User: The target is a putative phage metallopeptidase domain-containing protein from the Microgenomates group: MRWISAPDISRRVKHLAFHLPFPHLHPEQIFCFRSQGSKGRATARIWSLPAVWQQALNVSAGYCLEVITEKFDRLSLSDQEKVLIHELLHIPKTFSGALVPHRSRFAGRRTFRHYHDVVESLYQKLVVKSFT

The starting binder is an antibody Fv: VH: EVQLQESGPSLVKPSQTLSLTCSVTGDSVSSDWWSWIRKFPGNKLEYMGYISSNGKTYYHPSLKSRISITRDTSKNQHYLQLSSVTTEDTATYYCANYNFEYWGEGTLVTVSA VL: DIVLTQSPATLSVTPGDSVSLSCRASQSVEDNLHWYQQKSHESPRLLIKYADFLESGIPSRFSGSGSGTDFTLSINSVETEDFGMYFCQQTYLFQATFGGGTKLEIK

Predicted structure:
Amino acid sequence: MRWISAPDISRRVKHLAFHLPFPHLHPEQIFCFRSQGSKGRATARIWSLPAVWQQALNVSAGYCLEVITEKFDRLSLSDQEKVLIHELLHIPKTFSGALVPHRSRFAGRRTFRHYHDVVESLYQKLVVKSFT
Amino acid sequence: EVQLQESGPSLVKPSQTLSLTCSVTGDSVSSDWWSWIRKFPGNKLEYMGYISSNGKTYYHPSLKSRISITRDTSKNQHYLQLSSVTTEDTATYYCANYNFEYWGEGTLVTVSA
Amino acid sequence: DIVLTQSPATLSVTPGDSVSLSCRASQSVEDNLHWYQQKSHESPRLLIKYADFLESGIPSRFSGSGSGTDFTLSINSVETEDFGMYFCQQTYLFQATFGGGTKLEIK
């Protein structure tokens, strides 16, 4: 497993935070990486920064956003944007370094469809702003 | 609607501690990061520091020995304390959230004998 | 400690002139550089975020450019409402500081 800094992903995250209703995000504290050799099914991951680590390192809250090169880079640009939006939805309003599970995400197909619809709605809002 | 209001004394004597309160309405003080900024005579701005949703603070290096930012979630307030003030600390003090979407009106604090 | 140096300190212009304001960082801040306007007796107003994202409601005559250590705010055809103070701010790696400001004034 190798992590490589991804300034292009960071720029896209800043663009999403700027144009979408994410007033709670602090994108300069979202550190973006590409990884290779992941064996999981995920296309991207968001990593917490636990409070004990914030204290131990004397740093403020932040997150790591990882895109898995083998899966993410094969997606269309629109699907890449939707993946990034989906990961940002795990960041709580407090921007505390903790992660929120999508409510009822393990309750079945209806919960999964709800989050897909939220991501789709946000993506369409981004597309509209790009034409105007 | 989120609103911020600064309060505290407008006159402080040298060597004393400047203490200001920012009252937050329309949102919880624990649900955002909160900043203090000051504007000097001559219109220079200084970002003094912030307190995060977890209570972690950042302070401008020039102020680090003299500044304290705290909060009280039960009163929905956050606070600035600046110790050992001099006339050079005379400024308009603002509270804001970290992303600067919400600002207080500012309060002028004069440090003079 | 990252120091932001703004130049010039004062810029005197006639309405209709185009101007550029400089902000130089003592070390790279990547694109974590923001521009604010402050008129007398008002709170600072965000103009540009992350070097070149124009804030909603800000006139298109404002633009930002740069990355790393050298950043520019440009105003194309200055209007009378544009006179005031302009500040850059960096937010790199858990830090936040303002530059010293540039005063834009009528000639």

Where do they meet?

Reply: All structures and outcomes here are computed predictions, untested by experiment. HC and LC mark the antibody's heavy and light chains, each numbered sequentially; residues without a prefix are the target's.

The LC covers a helix bearing R11, K14, H15 and F18, and reaches E28 in the following loop. The HC meets that loop around P23 and H26, along with loops around S60 and T94.

User: What happens with HC Y98F plus LC Y50W?

Reply: HC Y98 rests against H26. LC Y50 lies against K14, P27 and E28, hydrogen bonding to E28 and, through its backbone, to R11. The pair is predicted to be very damaging, so the starting design remains the template. No reliable pose emerges. Both mutations remove a hydroxyl, and tryptophan adds bulk, so lost bonding or crowding could be responsible.

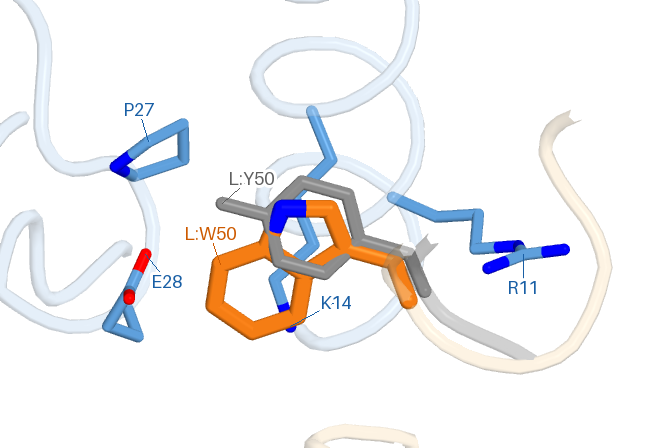
LC Y50W overlaid on the template's pose, with the old side chain gray, the new one orange, and target R11, K14, P27 and E28 blue. Each close-up shows one of several predicted models, with close polar atoms joined by dashes; the description keeps to bonds found in a majority of the models.

User: And HC S53A with LC L54F?

Reply: HC S53 hydrogen bonds to the T94 backbone, while LC L54 only grazes F18. Computed binding goes down sharply, and the antibody's placement is uncertain. Alanine cannot make serine's side-chain bond, though the larger LC residue may also be at fault.

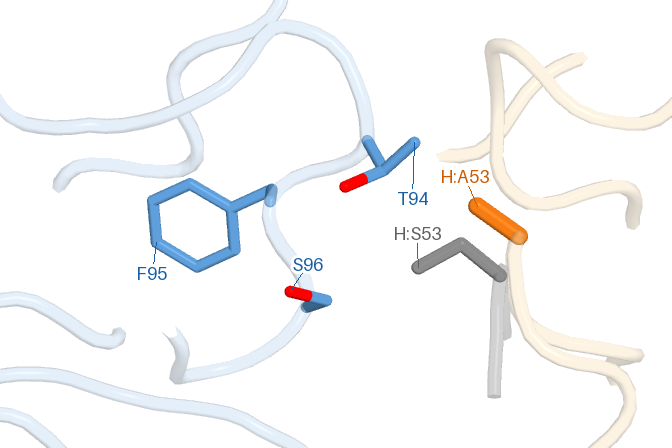
HC S53A overlaid on the template's pose, near T94, F95 and S96.

User: How about HC N99L with LC Y50R?

Reply: HC N99, in CDR-H3, hydrogen bonds to H26 and the backbones of P23 and L25; LC Y50 sits between K14 and E28. This variant ranks far lower, without a dependable pose. Leucine has no polar side-chain group, and arginine brings positive charge near R11 and K14. Either could plausibly hurt.

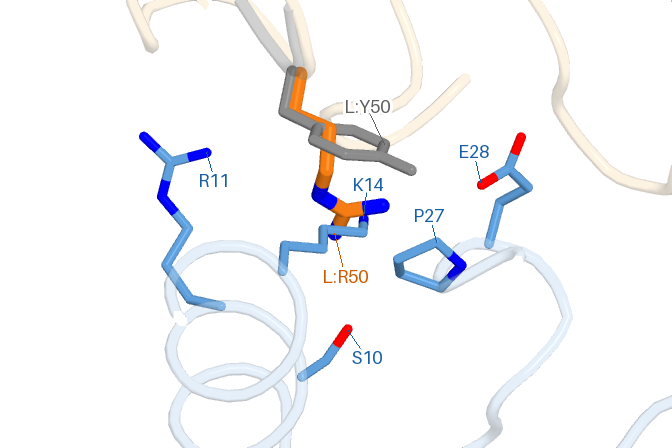
LC Y50R overlaid on the template's pose, near R11, K14 and E28.

User: What do HC Y98E and LC F94T do?

Reply: They replace the ring touching H26 and a CDR-L3 ring touching Q29, F31 and S60. Predicted affinity falls steeply. The new contacts cannot be read reliably, but losing two aromatic surfaces may leave too little packing.

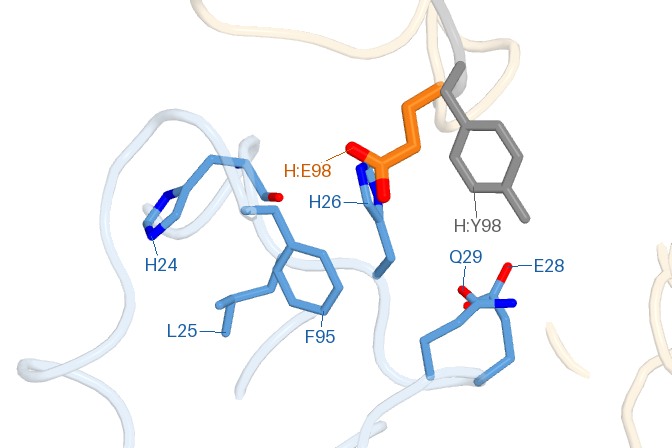
HC Y98E overlaid on the template's pose, near H26, E28 and Q29.

User: What about HC Y98I, LC D31E and LC F94S?

Reply: The same two rings change, along with LC D31, which forms salt bridges to R11 and K14. The variant is far inferior by the score and yields no trustworthy complex. Glutamate keeps the charge, which makes the rings tempting suspects, but its extra length could matter too.

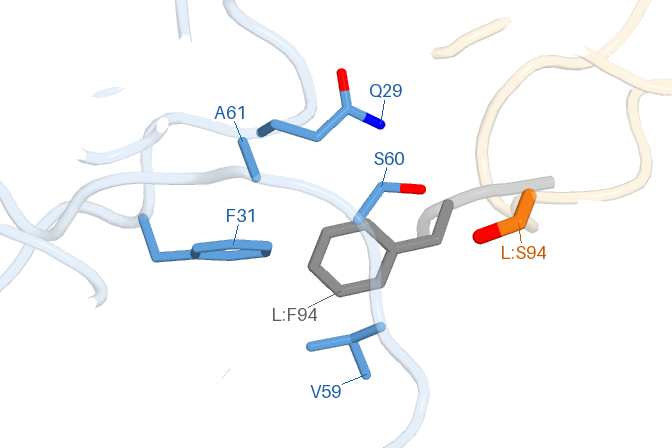
LC F94S overlaid on the template's pose, near Q29, F31 and S60.

User: And HC D32N alone?

Reply: HC D32, in CDR-H1, just brushes H26. The mutation is predicted to be advantageous and enters the template. Asparagine touches H26 just as lightly, so contacts do not explain the gain. Removing a negative charge at the interface's edge may help.

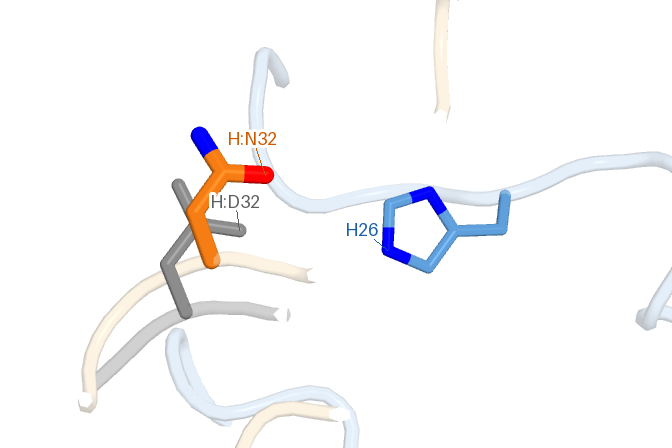
HC D32N beside H26.

User: How does LC F53M fare?

Reply: LC F53, in CDR-L2, lies along the helix against R11, K14, H15 and F18. Computed binding goes down, and phenylalanine stays. Methionine reaches the same residues, suggesting that a flat, rigid ring fits them better in this template than a flexible chain.

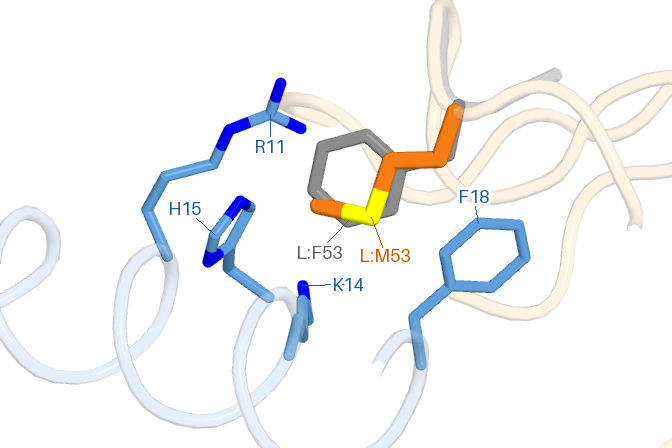
LC F53M with R11, K14, H15 and F18.

User: What comes of LC H34N, LC D52K and LC L54F?

Reply: LC D52 forms a salt bridge with R11, while LC H34 and LC L54 skim E28 and F18, respectively. The combination is predicted to be severely damaging, with no convincing pose. Reversing a charge beside R11 is a likely cause, although LC L54F also appears in an earlier low-ranking variant.

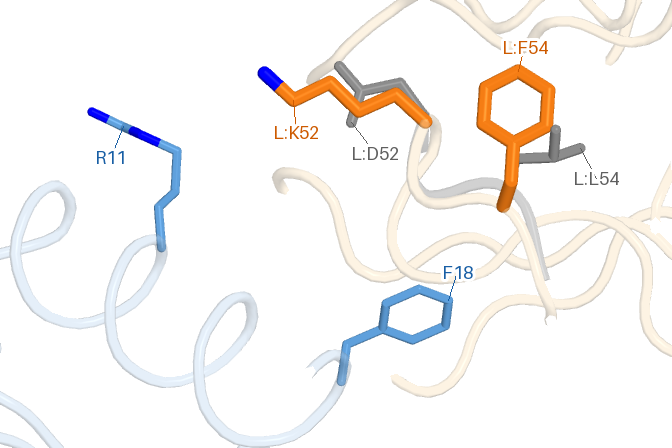
LC D52K and LC L54F with R11 and F18.

User: What about HC S31N with HC N99R?

Reply: In the current template, HC S31 has a glancing contact with K93, and HC N99 hydrogen bonds to H26. Predicted affinity rises, and both mutations carry forward.

HC R99 hydrogen bonds to the backbones of A17, F22 and L25 and leans on P23. HC N31 only skirts K93 and T94, and HC Y50 loses its packing against S60. Arginine's long reach to backbone carbonyls near the helix's end may explain the gain, but neither mutation is tested alone.

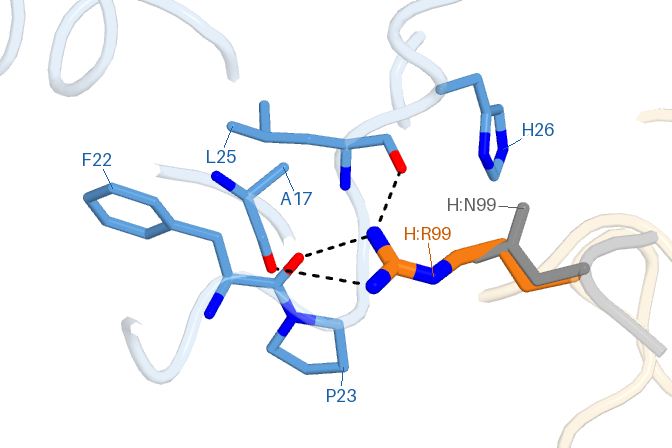
HC N99R with A17, F22, P23, L25 and H26.

User: And HC S30T?

Reply: HC S30 scarcely reaches T94. The mutation is predicted to be tolerated, ranking about level, and the template keeps serine. Threonine is equally peripheral, so its extra methyl probably finds little to touch.

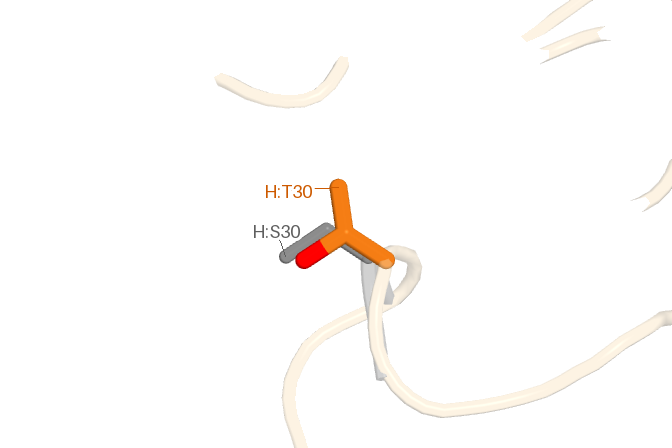
HC S30T, with no target residue near enough to draw.

User: What happens with LC N32F, LC A51V and LC E55A?

Reply: LC N32 hydrogen bonds to K14, LC A51 has no consistent target contact, and LC E55 grazes F18. This variant ranks higher and becomes the template.

LC F32 trades the hydrogen bond for packing against K14 and E28. LC V51 still lacks a steady partner, and LC A55 stays marginal to F18. The ring may cover the carbon stretches of those charged side chains, or the other mutations may help settle CDR-L2; their contributions cannot be separated.

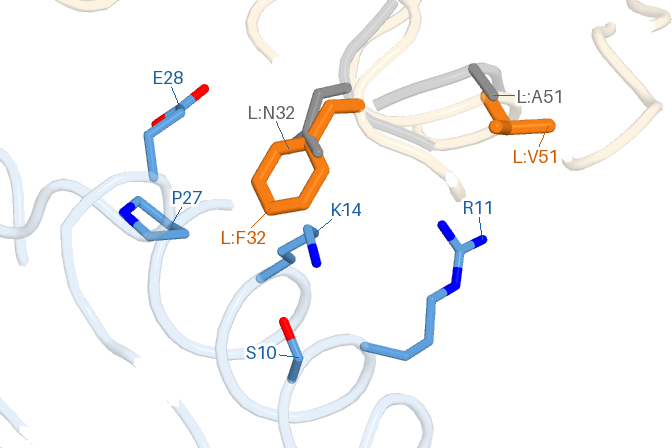
LC N32F and LC A51V near R11, K14, P27 and E28.

User: How about LC F53N with LC T91S?

Reply: LC F53 now spans R11, K14, H15, F18 and H19, while LC T91 touches and hydrogen bonds to E28. Computed binding goes down a long way.

LC S91 preserves the E28 contacts. LC N53 keeps only F18 and H19, hydrogen bonding to the latter. LC L46 gains contact with F18, but R11 loses both its bond to the LC Y50 backbone and its salt bridge to LC D52. A small polar residue probably covers too little of the helix to hold that arrangement.

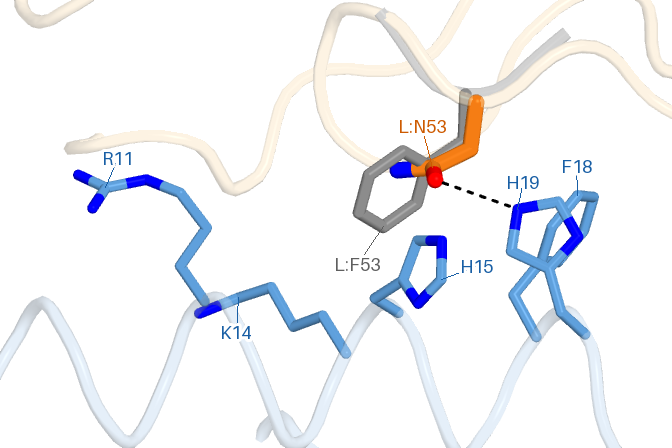
LC F53N with R11, K14, H15, F18 and H19.

User: What do HC Y98N and HC R99Q do?

Reply: Both original residues touch H26, and HC R99 also contacts P23 and bonds to the A17, F22 and L25 backbones. Predicted affinity is about unchanged, so the template stands.

HC N98 hardly reaches H26, but HC Q99 hydrogen bonds to the P23 and L25 backbones, and HC N32 gains a bond to the P23 backbone. These bonds may offset the lost packing. Neither the tyrosine nor the arginine appears indispensable here.

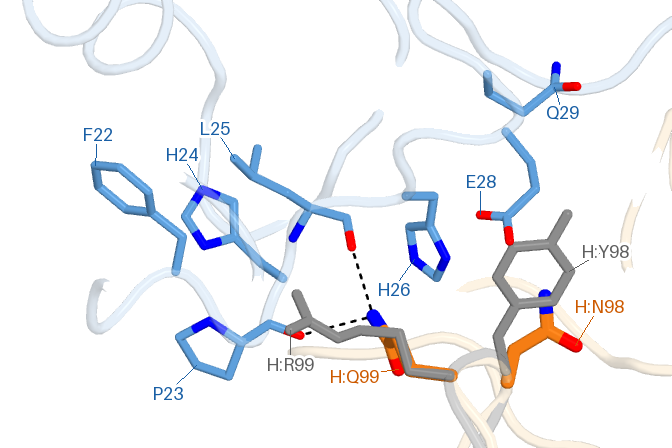
HC R99Q and HC Y98N near P23, L25 and H26.

User: And LC F32N, LC F53M and LC F94Q?

Reply: LC F32 rests on K14 and E28, LC F53 on the helix, and LC F94 on Q29 and F31. The set is predicted to be tolerated, with no clear gain, and is not adopted.

LC N32 regains its bond to K14, LC M53 keeps the helix contacts except R11, and LC Q94 merely brushes S60. The contacts do not explain the even result, given that LC F53M alone ranks lower in an earlier template. Its cost may depend on its neighbours or be offset here.

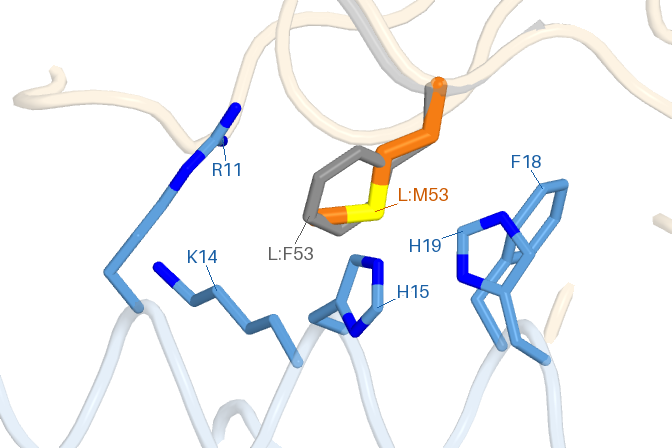
LC F53M with R11, K14, H15, F18 and H19.

User: What about HC Y50T, HC Y98Q and LC D31V?

Reply: HC Y50 touches and hydrogen bonds to S60, HC Y98 meets H26, and LC D31 pairs with R11 and K14. The variant ranks much lower and has no well-defined pose. Since HC position 98 can accept an amide in another combination, losing the salt bridges or the S60 contact seems the likelier cause.

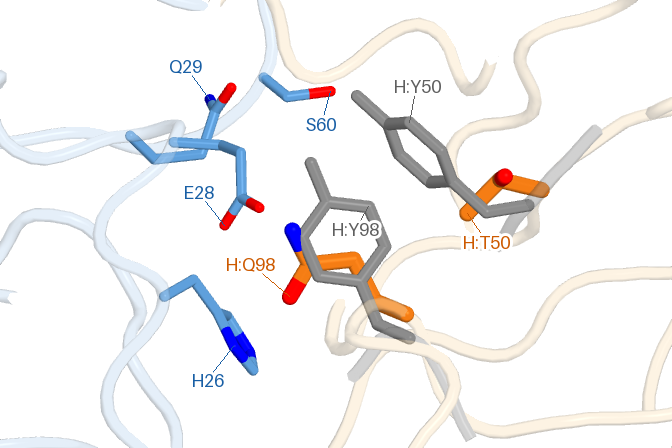
HC Y98Q and HC Y50T overlaid on the template's pose, near H26, E28, Q29 and S60.

User: Which design ranks highest overall?

Reply: The template carrying HC S31N, HC D32N, HC N99R, LC N32F, LC A51V and LC E55A. It is far superior to the start by the score, and its interface is predicted with confidence.

Its sequence is: VH: EVQLQESGPSLVKPSQTLSLTCSVTGDSVSNNWWSWIRKFPGNKLEYMGYISSNGKTYYHPSLKSRISITRDTSKNQHYLQLSSVTTEDTATYYCANYRFEYWGEGTLVTVSA VL: DIVLTQSPATLSVTPGDSVSLSCRASQSVEDFLHWYQQKSHESPRLLIKYVDFLASGIPSRFSGSGSGTDFTLSINSVETEDFGMYFCQQTYLFQATFGGGTKLEIK

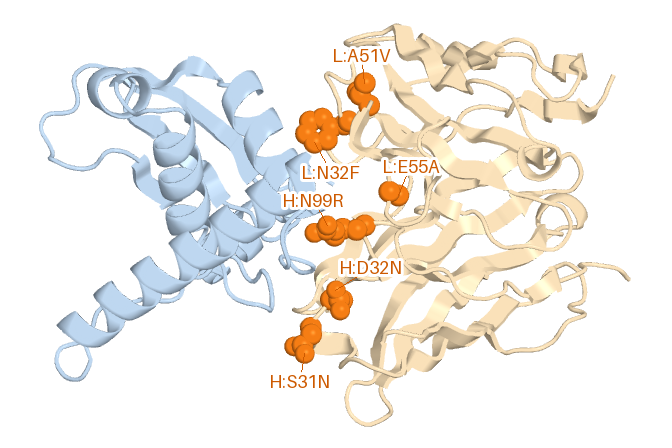
The final complex, with the target pale blue, the binder pale orange and side chains that differ from the start as orange spheres.

User: What does this target want from a binder?

Reply: Along the helix, the predictions favor acidic LC D31 and LC D52 facing the basic patch of R11 and K14, with a large hydrophobic side chain, preferably phenylalanine, at LC position 53. LC Y50 and LC T91 supply hydrogen bonds to E28.

For the backbone around P23 and L25, they favor a hydrogen bond donor at HC position 99, such as arginine or glutamine, with neutral asparagine over aspartate at HC position 32. The best design also keeps aromatic HC W33 and HC Y50 against S60, HC K56 bonded to N58, and HC S53 bonded to T94.

The rings at HC position 98 and LC positions 32 and 94 seem replaceable in some combinations. The changes to avoid, inferred mostly from combined mutations, are positive charge near R11 and K14, a small polar residue at LC position 53, and removing the groups that bond to the target's loops.